# Reading a minibinder's interface with SsrA-binding protein

The surface this minibinder covers on bacterial SsrA-binding protein mixes hydrophobic strand residues, exposed backbone and positively charged side chains. Nothing here has been assayed: the structures and all effects on binding are a model's predictions.

The target sequence: MEKNRHRAKEAQGDGRKVIARNKKALHEYHVLETWEAGLVLTGPEVKSIRAGKVSLAEAFARVEGGEVWLYGMHISPYDPASRWNADPTRPRKLLLHRREIRRLVGALGEKGYTLVPLDLYFRRGYAKVTLALARGKKLHDRREDLKRRAAQREIERAIKRER

The starting binder, 93 residues long: QNVFDDFEDFFEEAEDYGYDLKMSKKDFKEFKKKFKKLRKSGKKKFKFDVGDFAFFYEEEGDDLIFEFRKKGNPNASVAFWFDKKDVTFDDDE

The binder's strand 4 forms backbone hydrogen bonds with the target's L41 and G125. Acidic residues on strands 2 and 3 meet the target's K47 and R50, while helix 1 runs from the target's R124 across L95 to H97. Each candidate is built from, and compared with, the best design so far, called the template.

## Strands 3 and 4

What happens with E to K at position 67 and F to M at position 82? Predicted binding is sharply reduced, and no reliable docking emerges. In the template, E67 on strand 3 hydrogen-bonds to the backbone of the target's G43, and F82 on strand 4 lies against the target's R124 and G125. Reversing a charge near a basic surface and removing a ring could each contribute.

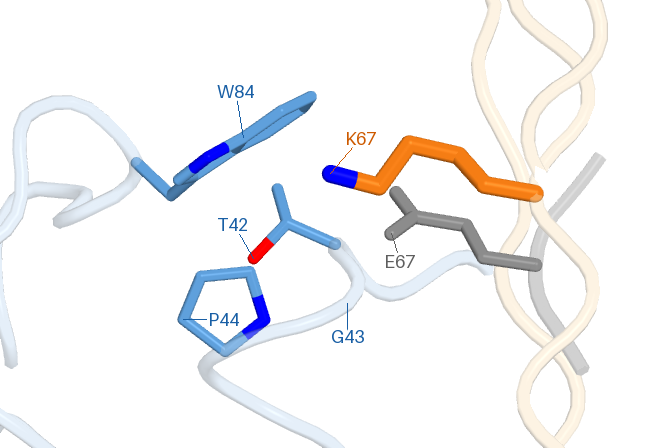
E to K at position 67 beside the target's T42, G43 and P44, with the old side chain gray, the new one orange and target residues blue. Here and below, any dashes link polar atoms that lie close in one sampled model; a bond that most other predictions lack is treated as absent in the text.

How about A to L at position 79, F to K at 82 and D to W at 86? Predicted affinity is far lower, and the binder's placement is uncertain. The small A79 sits against the target's T42 and V46, where leucine may lack room, and lysine at 82 would bring positive charge near the target's R124. The binder's D86, in a loop, has no lasting contact to lose.

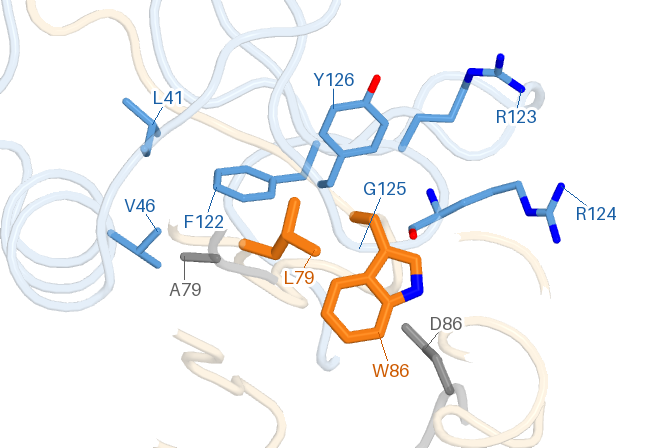
A to L at position 79 and D to W at 86, overlaid on the template's pose, with the target's L41, V46 and R124.

Suppose we make D to R at position 63 and F to P at 80? The modelled interaction gets much weaker. On strand 3, a salt bridge to the target's R50 becomes a meeting of like charges. Proline, a poor fit for strands, keeps contact with the target's Y126 but loses G125, and the backbone bond to its L41 disappears. Either change could be responsible.

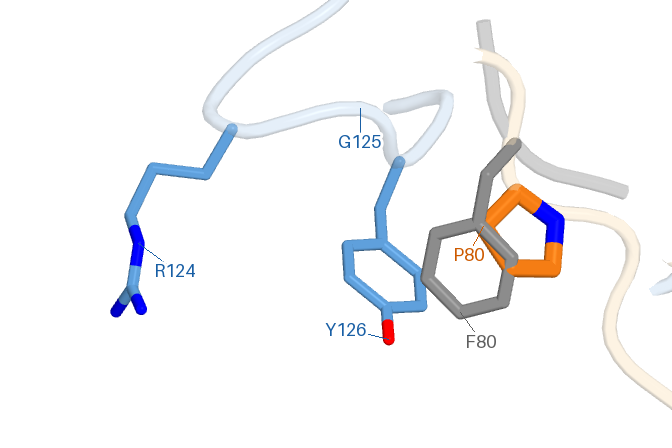
F to P at position 80, with the target's R124, G125 and Y126.

## Helix 1 and its partners in the sheet

What follows from D to Y at position 5, F to I at 10 and F to S at 80? Predicted binding is essentially unchanged. Position 5 hardly reaches the target, and the smaller residues at 10 and 80 still touch its Y126, though they let go of L95 and G125 respectively. New contacts, including a salt bridge from the binder's E60 to the target's K47, may compensate.

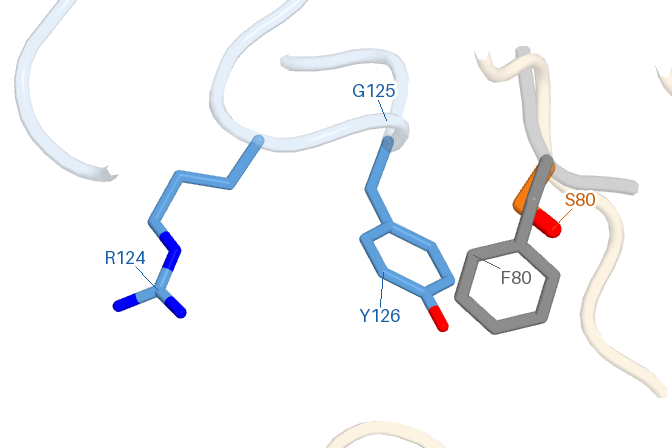
F to S at position 80, near the target's G125 and Y126.

And D to W at position 6 with E to D at 58? The pair is expected to reduce affinity. Tryptophan rests on the target's R124 but cannot keep D6's salt bridge, and the binder's D9 loses its bridge there too. Since the shorter acid on strand 2 still pairs with the target's K47, lost charge pairing at R124 is the likelier explanation.

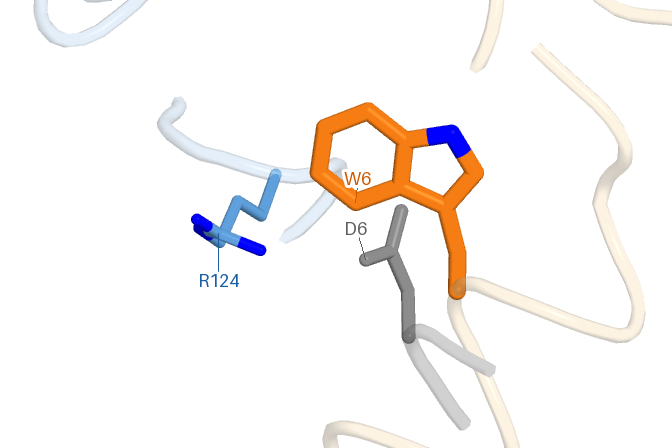
D to W at position 6, next to the target's R124.

What of Y to N at position 17 and G to K at 18? Predicted affinity stays about level. Y17, at the end of helix 1, lies across the target's L95, L96 and H97. Asparagine gives up the leucines but hydrogen-bonds to H97 and the backbone of R98, apparently an even trade. The binder's loop position 18 only grazes the target either way.

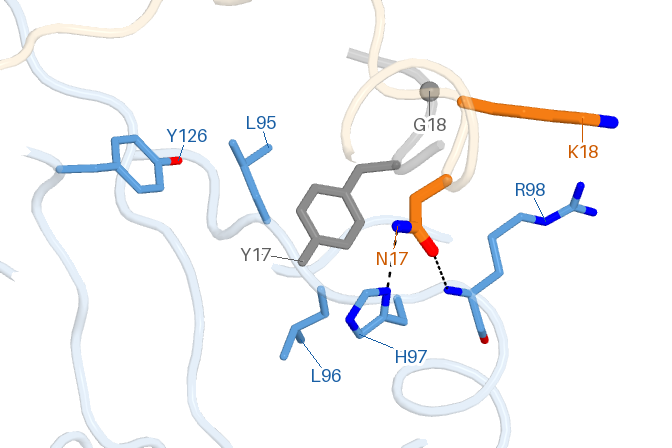
Y to N at position 17 and G to K at 18, with the target's L95 to R98.

Where do D to E at position 5, D to H at 9 and Y to E at 17 leave us? The modelled interaction is about as strong as before. Position 5 remains peripheral, and histidine replaces the salt bridge to the target's R124 with a hydrogen bond. Glutamate at 17, like asparagine, exchanges leucine contacts for hydrogen bonds to the target's H97 and R98.

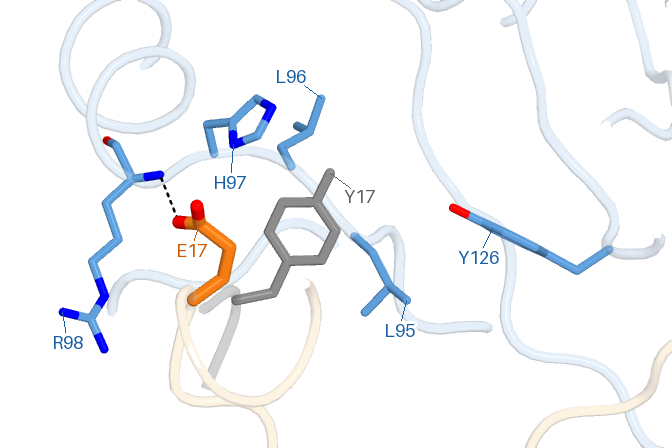
Y to E at position 17, beside the target's H97 and R98.

## The sheet and the arginine beside it

What comes of E to Q at position 67, F to D at 82 and D to N at 86? Predicted binding is greatly reduced. Glutamine retains the bond to the target's G43 but leaves T42, and position 86 stays clear of the interface. Aspartate at 82 gives up the ring's contact with the target's R124 and scarcely reaches G125. That lost packing may matter, as may the charge removed at 67.

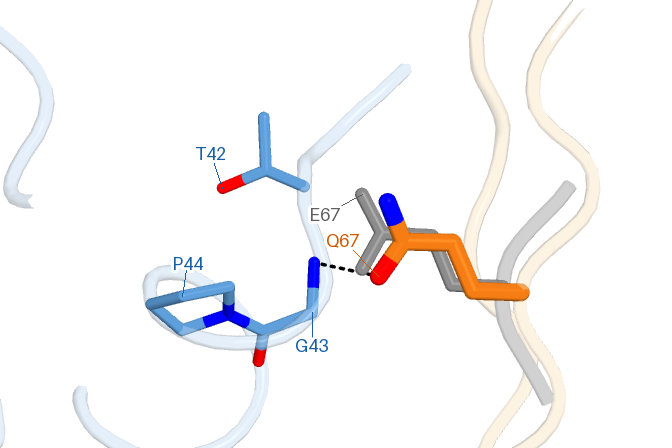
E to Q at position 67, with the target's T42, G43 and P44.

How does the binder take D to N at position 6 and A to E at 79? Predicted affinity is much lower, with no dependable binding geometry. Asparagine removes a charge that pairs with the target's R124. Glutamate puts a longer, charged side chain where alanine meets the target's T42 and V46, plausibly a costly place to bury it.

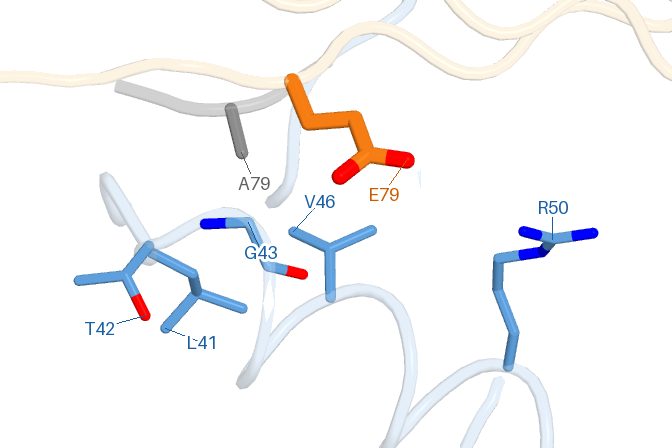
A to E at position 79, among the target's L41, T42 and V46.

What if we combine E to H at position 67, W to V at 81 and F to L at 82? The modelled interaction gets far weaker, and the complex cannot be placed with confidence. In the template, W81 on strand 4 spans the target's K17, I19, V46, R50 and F122. Valine could hardly cover that area, although the other changes may share the blame.

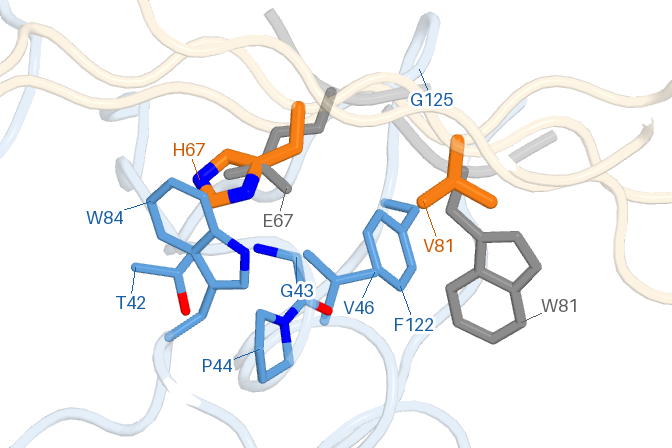
W to V at position 81 and E to H at 67, with the target's G43, V46 and F122.

And I to V at position 65 alongside A to E at 79? These are expected to reduce affinity severely, and the docking is unresolved. I65 on strand 3 leans on the target's V46, K47 and R50, so valine might loosen that fit. Glutamate at 79 has now accompanied a large predicted loss with different partners, making it the stronger suspect.

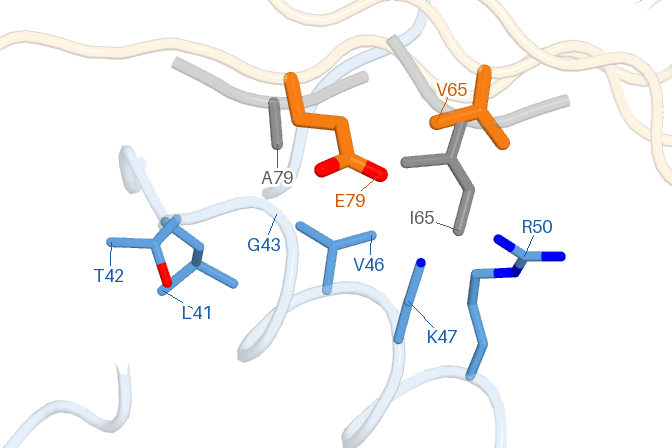
A to E at position 79 and I to V at 65, near the target's V46, K47 and R50.

What results from E to R at position 67, W to H at 81 and D to N at 86? Predicted binding is drastically reduced, without a trustworthy arrangement of the chains. Histidine offers a smaller, more polar ring to the target's I19, V46 and F122. Arginine would replace the acid that bonds to the target's G43, so the causes cannot be separated.

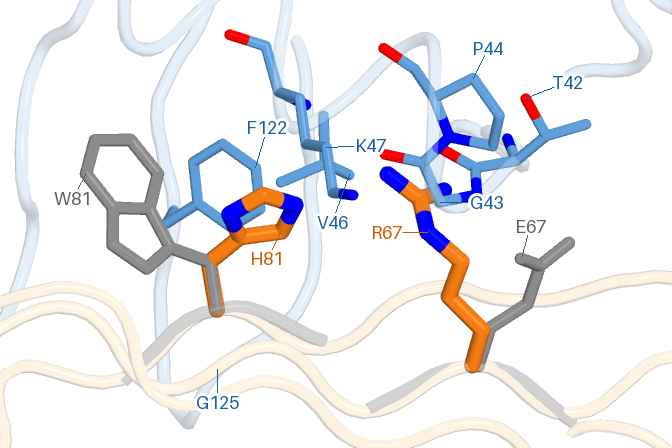
W to H at position 81 and E to R at 67, superposed on the template's pose, with the target's G43, V46 and F122.

What about D to V at position 63 and A to F at 79? Predicted affinity is far lower. Valine touches the target's R50 but forfeits the salt bridge. Phenylalanine reaches the target's T42, G43 and V46 but loses the backbone bond to L41, perhaps because its bulk displaces the strand. New salt bridges from the binder's D83 and D86 to the target's K17 do not make up the difference.

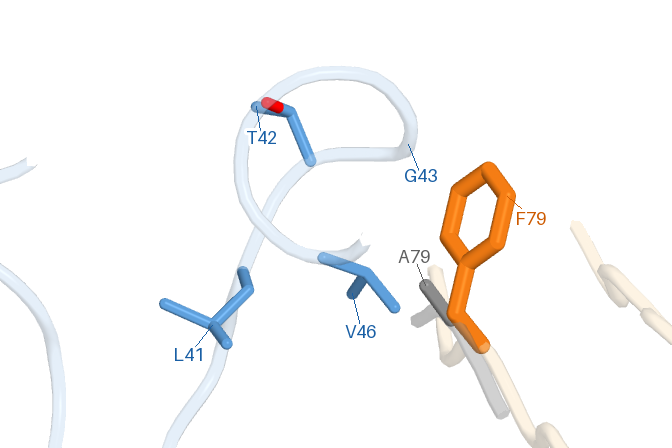
A to F at position 79, with the target's L41, T42, G43 and V46.

How do D to W at position 9 and E to H at 67 fare? The modelled interaction gets weaker. Tryptophan lies against the target's R124 and Y126 without a salt bridge, and histidine stays on its T42 and G43 without the hydrogen bond. The added ring contact seemingly fails to repay those polar losses.

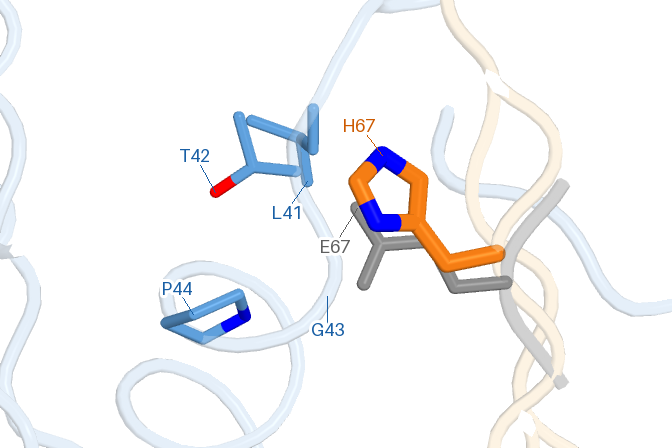
E to H at position 67, beside the target's T42 and G43.

## Around the target's V40 and L95

What do Y to I at position 17 and S to L at 77 bring? Predicted binding is improved, and this candidate becomes the template. Isoleucine keeps contact with the target's L95, L96 and H97. On strand 4, leucine settles against the target's V40 and T42, which serine only brushed. Fuller hydrophobic packing probably helps, even though A79's backbone bond to the target's L41 is lost, but neither change is tested alone.

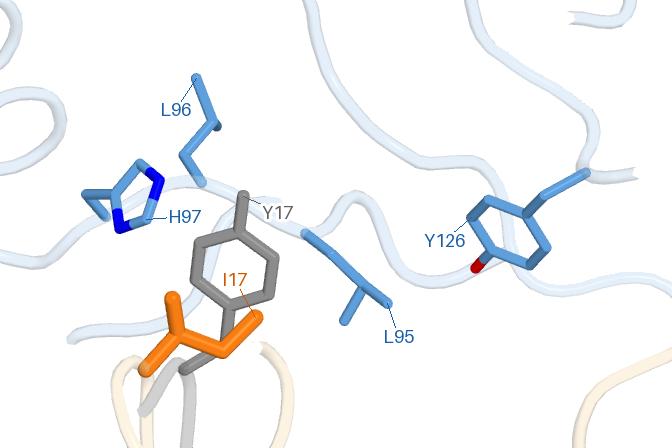
Y to I at position 17, with the target's L95, L96 and H97.

From there, what of D to W at position 5, I to F at 17 and V to I at 78? Together they are expected to enhance affinity, and all pass into the template. Position 17 still touches the target's L95, L96 and H97, position 78 still touches its Y126, and W5 makes no steady contact. Larger side chains may fit more snugly, and the binder's E15 gains a backbone hydrogen bond to the target's R98, but the contacts explain the gain only partly.

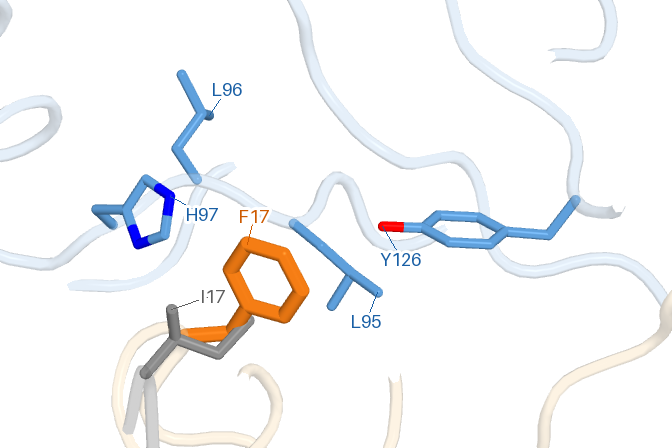
I to F at position 17, against the target's L95, L96 and H97.

What happens with Y to W at position 19 and E to L at 58? Predicted affinity is lower, so the template stands. In the loop after helix 1, tryptophan gains a bond to the backbone of the target's L96 but leaves V40 and K93. Leucine gives up the salt bridge to the target's K47, and the binder's E60 switches to K47 from R50. Both rearrangements could contribute.

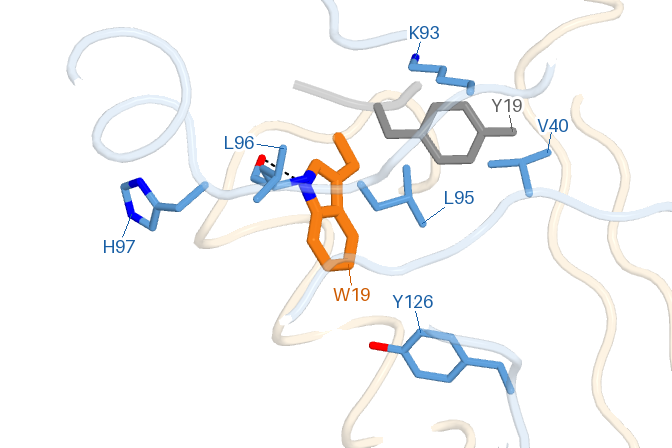
Y to W at position 19, with the target's V40, K93, L95 and L96.

## What this surface asks of a binder

The best design carries W5, F17, L77 and I78. Its predicted binding is much improved over the start, and its interface is modelled with confidence.

Its sequence: QNVFWDFEDFFEEAEDFGYDLKMSKKDFKEFKKKFKKLRKSGKKKFKFDVGDFAFFYEEEGDDLIFEFRKKGNPNALIAFWFDKKDVTFDDDE

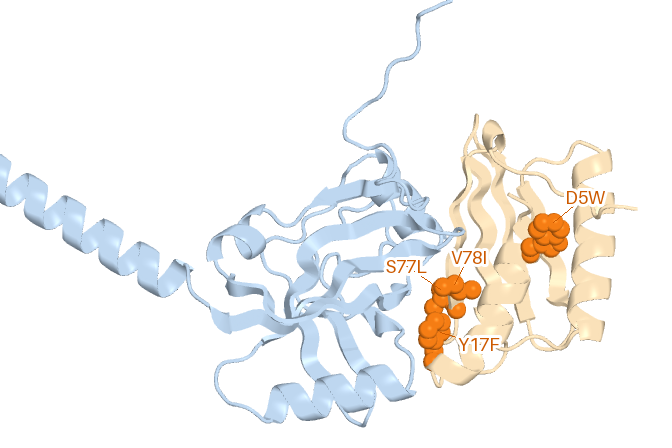
The final complex, with the target pale blue, the binder pale orange and side chains that differ from the start as orange spheres.

With every change made in combination, advice on single positions remains an inference. The predictions favor hydrophobic side chains at binder positions 17, 77 and 78, facing the target's L95 to H97, V40 and T42, and Y126 respectively, with Y19 kept against V40 and L95. On strand 4, they favor a small A79, the broad ring of W81 over the target's I19, V46 and F122, and F82 on its G125.

Around that packing, they favor acids: D6 for the target's R124, E58 for its K47, E60 and D63 for its R50, and E67 for the backbone of its G43. Positions 5, 9, 10 and 80 appear more tolerant. The predictions argue against bulk or charge at 79, proline at 80, smaller side chains at 81, loss of the ring at 82, and positive charges facing this already basic surface.